# Substitutions in a minibinder against a Bifidobacterium antidote protein

The target is an addiction module antidote protein from an unclassified Bifidobacterium.

Target sequence: MTEFKEYDISDHLRSKQEIADYINDSFAEASAIDDDQEAASTMLAVLRDAATAERKMSDIARRADVGRSSLYHSLSKDANPSFRTILSAIRELGWELQITPRKAVA

Starting binder: MSDEEVKKVIDEAVDAYNLVKRNMMSPEELREIIQHLEEVARKLERDYKEAKRAGSPLAEKIKKNILILKYFISQFQERLEEMQ

Computed backbone of the complex, before any changes:
């Protein structure tokens, strides 16, 4: 009937903790992907979902363009954003990065 | 799996998640939804591998749906562990 559409999870992530859980779970899955380009593309898609969810939360509170973050647009504009751009997005959203040793696959 | 079937399953997971937030899911109900979502995720993993092998542009979309299901599975497993 309709064309295949990607499910939009950002409508259902309604707290900072839910967004963080989604990011962390998804990054754990993506880190198991052997191909670096595929892993990075997957992680970037997750960050775009998170940025969208954060924006929707802000819009509910204010209903205005004031304070619109340019970081969502930067993430959407570049297929391969710089690490600085990604770091800025993570910090703007109120998160921090932590590194955990990978466990062996299998 | 068709897009319609996947969307229906994700909608079911969202509904169940809302019940979890209201403490309205029993351990038995959590185990049932977890098993159901795991079955669907396994089917999508096979679809993903096939799409990747074929070079299909659908592979990324299938992976995204897998991530969404895994998120809900993780949330339900965490809740189940809290109840034990």
């Amino acid at each position: 009937m309709t064309e295949f559409k990607e499910y939009d999870i950002s409508d259902h992530l309604r707290s900072k903790q839910e967004i963080a859980d989604y990011i962390n779970d998804s990054f754990a899955e993506a880190s198991a992907i052997d191909d670096d380009q595929e892993a990075a593309s997957t992680m970037l898609a997750v960050l775009r979902d998170a940025a969208t969810a954060e924006r929707k939360m802000s819009d509910i509170a204010r209903r205005a363009d004031v304070g619109r973050s340019s970081l969502y647009h930067s993430l959407s504009k570049d297929a391969n954003p710089s690490f600085r751009t990604i770091l800025s997005a993570i910090r703007e959203l109120g998160w921090e990065l932590q590194i955990t040793p990978r466990k062996a696959v299998a | 799996m068709s897009d319609e079937e996947v969307k229906k399953v994700i909608d079911e997971a969202v509904d169940a998640y809302n019940l979890v937030k209201r403490n309205m899911m029993s351990p038995e109900e959590l185990r049932e939804i977890i098993q159901h979502l795991e079955e669907v995720a396994r089917k999508l993993e096979r679809d993903y591998k096939e799409a990747k092998r074929a070079g299909s542009p659908l592979a990324e979309k299938i992976k995204k749906n897998i991530l969404i299901l895994k998120y809900f599975i993780s949330q339900f497993q965490e809740r189940l562990e809290e109840m034990q």

All structures and binding effects below are computed predictions, not measurements.

## K63P + K64R

In the binder's third helix, K63 grazes target I33 and T42, while K64 forms salt bridges with target E6 and D49. Introduced into this binder, K63P + K64R is a large predicted setback, with no reliable bound structure. Arginine keeps the charge, so suspicion falls on proline, which lacks the backbone NH that a helix needs. The starting design remains the incumbent.

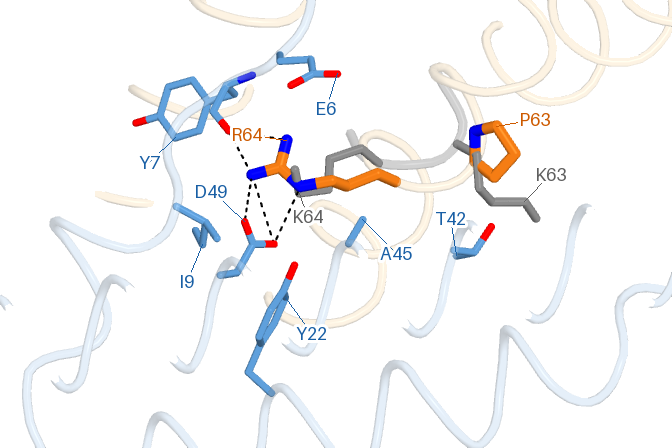
K63P + K64R near target E6, T42 and D49, with old side chains gray, new ones orange and target residues blue. These views use one predicted model apiece and draw its polar contacts as dashes; some don't hold up in repeat predictions, and the text doesn't count them.

## K61P

Binder K61, early in helix 3, touches target F4 and E6 and hydrogen-bonds to the F4 backbone. The K61P variant is predicted to bind more strongly than the incumbent, and replaces it. P61 still touches both residues, and binder D3 gains a hydrogen bond to the target K5 backbone. Proline is often tolerated near a helix's start, and its ring may suit the aromatic F4.

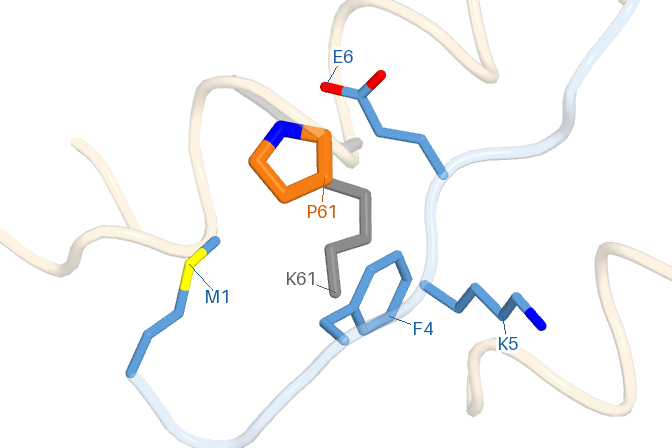
K61P beside target F4, K5 and E6.

## F72Q + S74A

Further along helix 3, F72 rests against target I9 and S74 hydrogen-bonds to target D25. It would seem that F72Q + S74A leaves predicted affinity far lower, so it is dropped. No dependable complex emerges. Losing either the hydrophobic ring or the hydroxyl could be responsible.

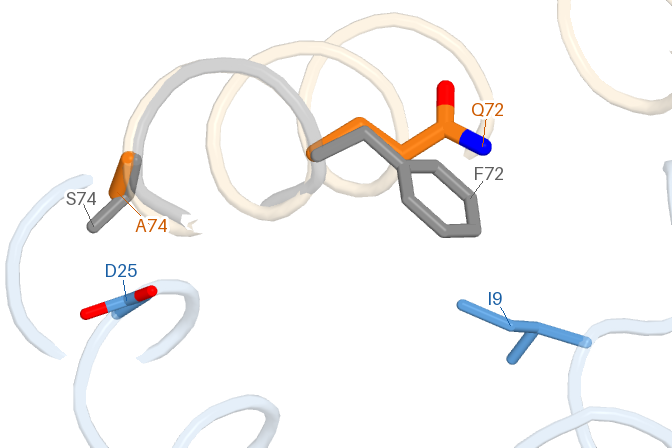
F72Q + S74A, overlaid on the earlier pose, with target I9 and D25.

## K7R + Q75N

K7 in helix 1 lies against target Y7, and Q75 in helix 3 hydrogen-bonds to target D21. The binder is changed by K7R + Q75N, and what follows is impaired predicted binding. R7 keeps its contact and binder E60 gains a salt bridge to target R48, but N75 has no stable partner. Asparagine is probably too short to reach D21. The incumbent stays.

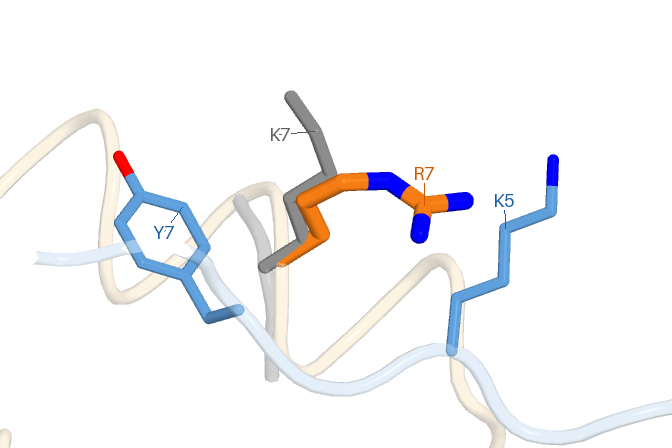
K7R beside target K5 and Y7.

## Y17P

Y17 in helix 1 leans on target E18 and hydrogen-bonds to it. When you put Y17P into the binder, predicted affinity falls, and the substitution is discarded. P17 makes no lasting target contact, and a proline inside this helix probably also distorts the backbone.

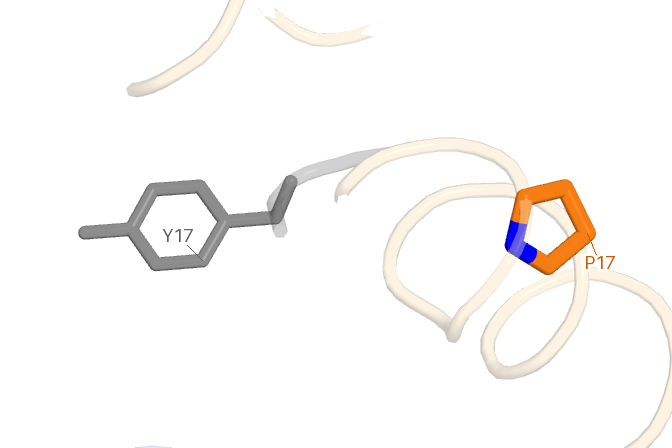
Y17P, with the old binder overlaid on the new pose and no target residue near enough to draw.

## Y48P + K52P + I62V + K64N

In helix 2, Y48 hydrogen-bonds to target E38 and K52 forms a salt bridge with it. In helix 3, I62 touches target F4 and K64 pairs with target E6 and D49. Relative to the incumbent, this candidate is predicted to be a far poorer binder and is rejected. Its placement on the target is uncertain. The prolines plausibly break helix 2 while removing the grip on E38.

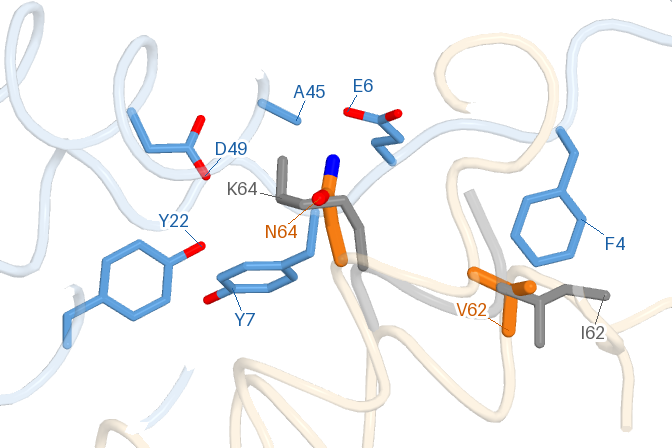
I62V + K64N, overlaid on the earlier pose, near target F4, E6 and D49.

## K7M + N65M

Binder K7 contacts the target's Y7, and N65 in helix 3 hydrogen-bonds to that residue's backbone. Introduced together, K7M + N65M is a major setback for predicted binding and is not kept. No trustworthy pose results. Methionine cannot reproduce asparagine's hydrogen bond, which may matter, although K7M could contribute too.

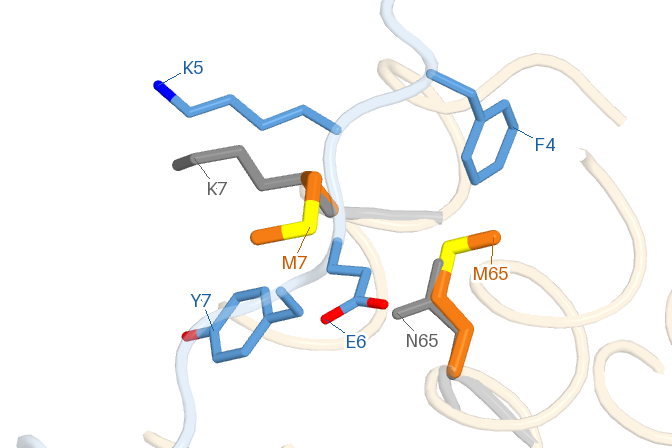
K7M + N65M, overlaid on the earlier pose, beside target F4 through Y7.

## K43E + K63F

K43 in helix 2 has no steady partner on the target, while K63 touches target I33. For the K43E + K63F variant, computed binding is stronger than the incumbent's, and both substitutions carry forward. E43 still makes no steady contact, whereas F63 spreads across target E29, I33 and T42. A ring may cover this partly nonpolar patch better than lysine, but an indirect effect of E43 cannot be excluded.

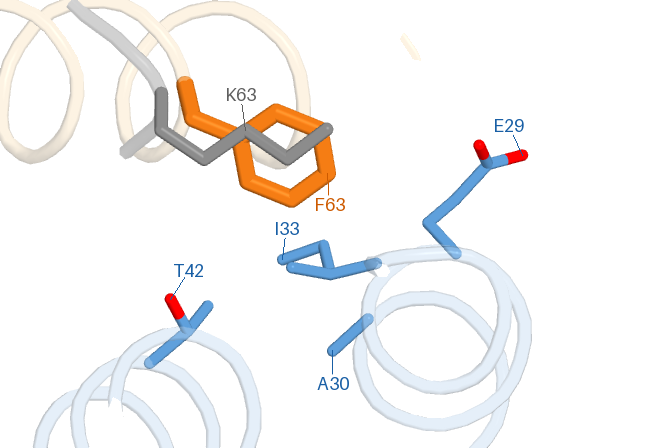
K63F among target E29, A30, I33 and T42.

## Y17H + K64R + K70R + Y71F

Binder Y17 hydrogen-bonds to target E18. In helix 3, K64 pairs with target E6 and D49, K70 pairs with target E29, and Y71 nestles among target I9, L13, D21 and Y22. These substitutions seem to leave predicted affinity lower, so the incumbent stands. R64 keeps its salt bridges, but R70 loses the one to E29, H17 loses the hydrogen bond, and F71 trades I9 for E18. Binder L44 and L58 also shed contacts near the target's N-terminus. Several small losses may add up.

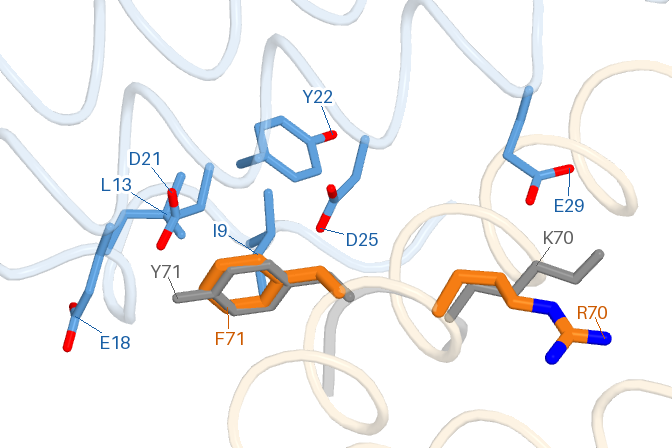
K70R + Y71F with target I9, L13, D21, Y22 and E29.

## L58A

L58, at the start of helix 3, covers target M1 through F4. The binder is changed by L58A alone, and predicted binding suffers. A58 only brushes F4, and binder V6 and L44 lose that ring too. A bulky side chain here probably holds the target's N-terminal loop against its neighbors, so leucine stays.

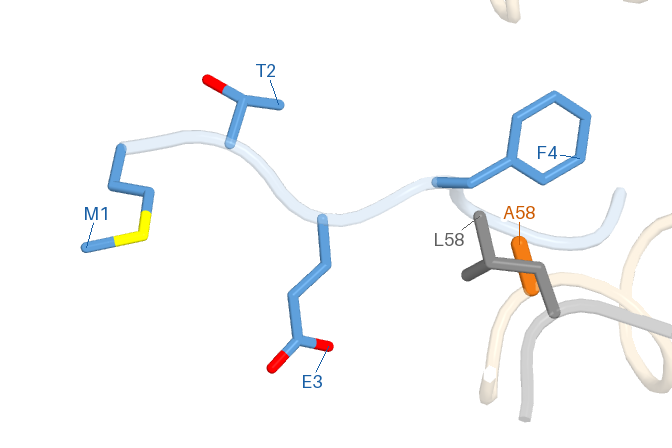
L58A beside target M1 through F4.

## D3S + V6A + L58W + I68V

In helix 1, D3 and V6 touch target F4, and D3 hydrogen-bonds to the target K5 backbone. In helix 3, L58 covers target M1 through F4 and I68 meets target Y7 and I9. When you put these substitutions into the binder, predicted affinity rises, making this the incumbent. S3 keeps the hydrogen bond, A6 and V68 keep their partners, and W58 lies along T2, E3 and F4. Tryptophan fits the apparent need for bulk at 58, but the contacts change too little to explain the gain.

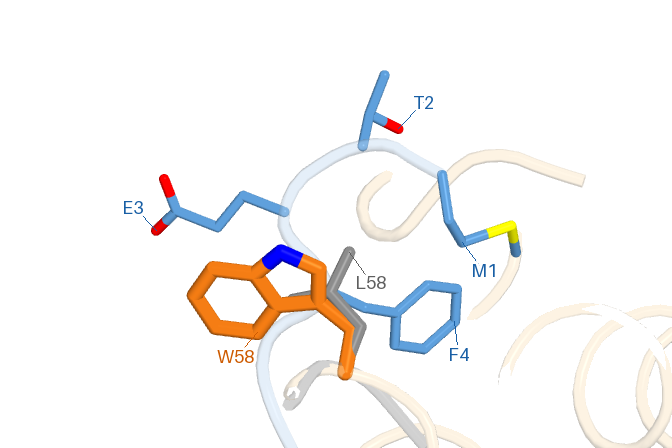
L58W beside target M1 through F4.

## S2N + Y17W + F63L + K64E

S2, in the binder's opening loop, skims target F4, and Y17 hydrogen-bonds to target E18. F63 covers target E29, A30, I33 and T42, while K64 pairs with target E6 and D49. Relative to the incumbent, this candidate is expected to bind much more poorly and is set aside. It has no credible docked arrangement. The likeliest cause is E64, which puts a negative charge beside acidic partners.

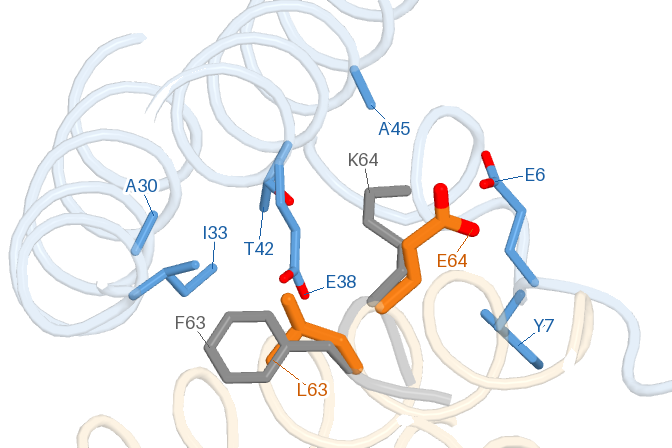
F63L + K64E, overlaid on the earlier pose, near target E6, I33 and T42.

## Y17H + E60Q + K64M + Q75R

Binder Y17, E60 in helix 3, and Q75 hydrogen-bond to target E18, S41 and D21, respectively. K64 touches target A45 and pairs with target E6 and D49. Introduced into this binder, the set is a predicted improvement and becomes the incumbent.

R75 forms salt bridges with target D21 and D25, and Q60 keeps the S41 bond without a negative charge. M64 gives up the salt bridges but lies against target E6, A45 and V46, so a positive charge appears dispensable there. H17 scarcely reaches E18. Better charge matching and nonpolar contact may outweigh that loss, though no substitution is isolated.

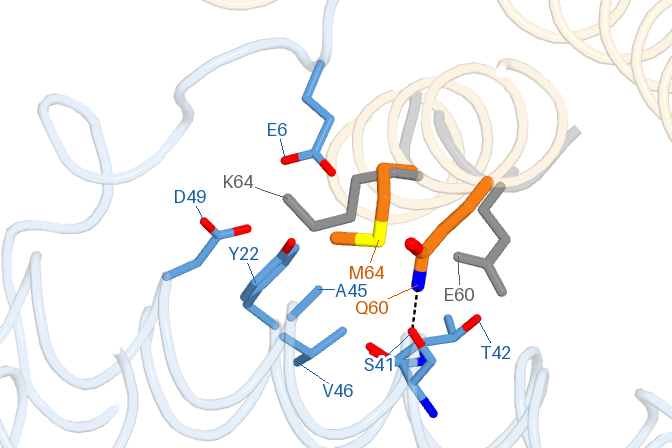
E60Q + K64M near target E6, S41, A45, V46 and D49.

## F63V

Binder F63 lies across target E29, I33 and T42. The F63V variant's computed binding is on par with that of the incumbent, which is retained. V63 only grazes T42, and binder Q60 loses its hydrogen bond to target S41, while binder Y48 settles against target E38. The ring is apparently not essential here, a reminder that visible contacts need not add affinity.

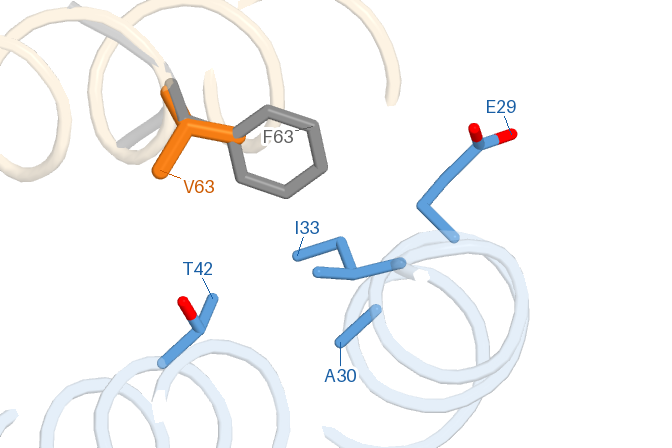
F63V near target E29, A30, I33 and T42.

## L44F + K52E + A54L + S74E

In helix 2, L44 touches target F4, K52 pairs with target E38, and A54 has no stable target contact. S74 in helix 3 just reaches target D25. It would seem that this combination leaves predicted affinity lower, and it is dropped. F44 still meets F4, but binder S3 and A6 lose it. L54 finds no partner and E74 barely reaches D25. The clearest suspect is E52, which replaces attraction to E38 with likely repulsion.

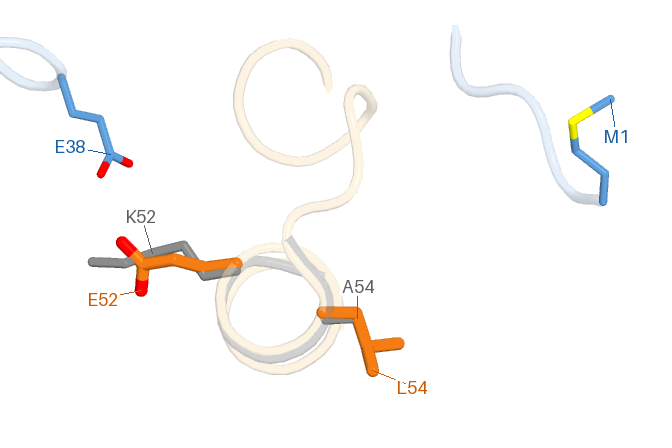
K52E + A54L with target M1 and E38.

## D11W + L44V + L67M + K70H

D11 in helix 1 hydrogen-bonds to target Y7, and binder L44 touches target F4. In helix 3, L67 rests on target S26 and E29, and K70 forms a salt bridge with E29. With these substitutions, what follows is weaker predicted binding, and none is kept. M67 additionally reaches target T42 and V46, but V44 loses F4, W11 touches Y7 without bonding, and H70 offers E29 only a hydrogen bond in place of the charge pair. Those losses plausibly outweigh methionine's reach.

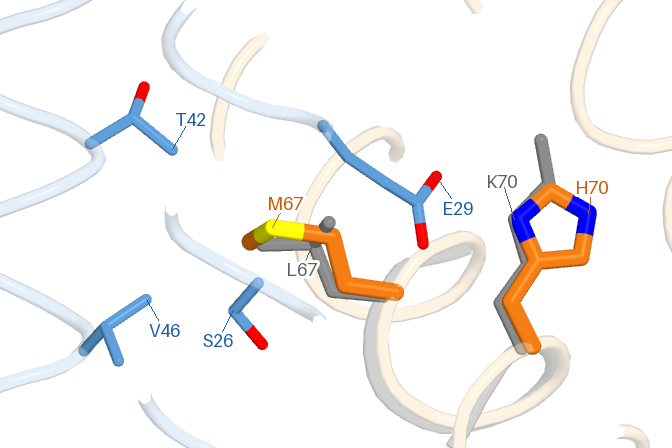
L67M + K70H with target S26, E29, T42 and V46.

## H17D + I62A

Binder H17 lightly touches target E18, and I62 sits against target F4. When you put H17D + I62A into the binder, predicted affinity falls, so the incumbent stays. D17 brings a like charge near E18. A62 still touches F4, but binder A6 and N65 no longer do. Repulsion, looser packing or both could explain the result.

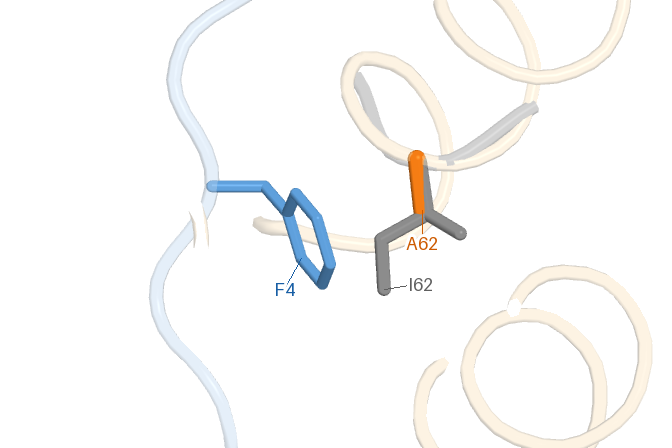
I62A beside target F4.

## What this target wants from a binder

The best design is the incumbent established by Y17H + E60Q + K64M + Q75R, which also carries K61P, K43E + K63F and D3S + V6A + L58W + I68V. It is predicted to bind far better than the starting design, with a confidently modeled interface.

Final binder: MSSEEAKKVIDEAVDAHNLVKRNMMSPEELREIIQHLEEVARELERDYKEAKRAGSPWAQPIFMNILVLKYFISRFQERLEEMQ

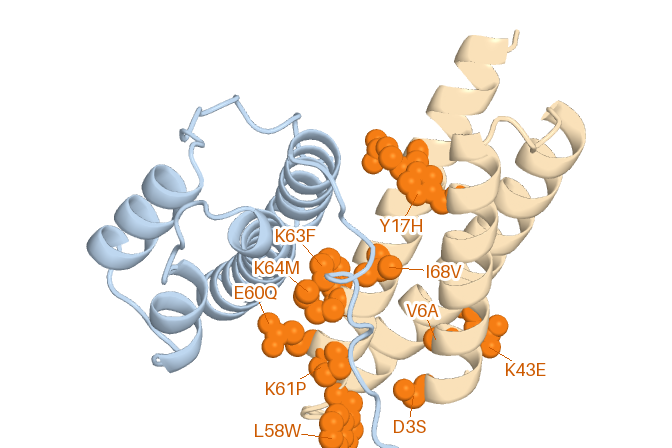
The final complex, with the target pale blue, the binder pale orange and side chains that differ from the start as orange spheres.

The predictions favor enclosing the target's N-terminal loop, especially F4, with a bulky residue at binder position 58, proline at 61 and nonpolar side chains at 44 and 62. Small polar residues at binder 3 and 65 bond to that loop's backbone, and binder D11 bonds to target Y7. Along helix 3, methionine at 64, leucine at 67, valine at 68 and tyrosine at 71 supply further packing, while 63 accepts phenylalanine or valine.

Around the target's acidic residues, the predictions favor long, positive side chains: binder K21 for E18, K52 for E38, K70 for E29, and R75 for D21 and D25. They disfavor acids at binder 17, 52 and 64, alanine at 58, and prolines deep within helices. Most of these preferences are inferred from combined substitutions, so the single changes at 17, 58, 61 and 63 are the firmest evidence.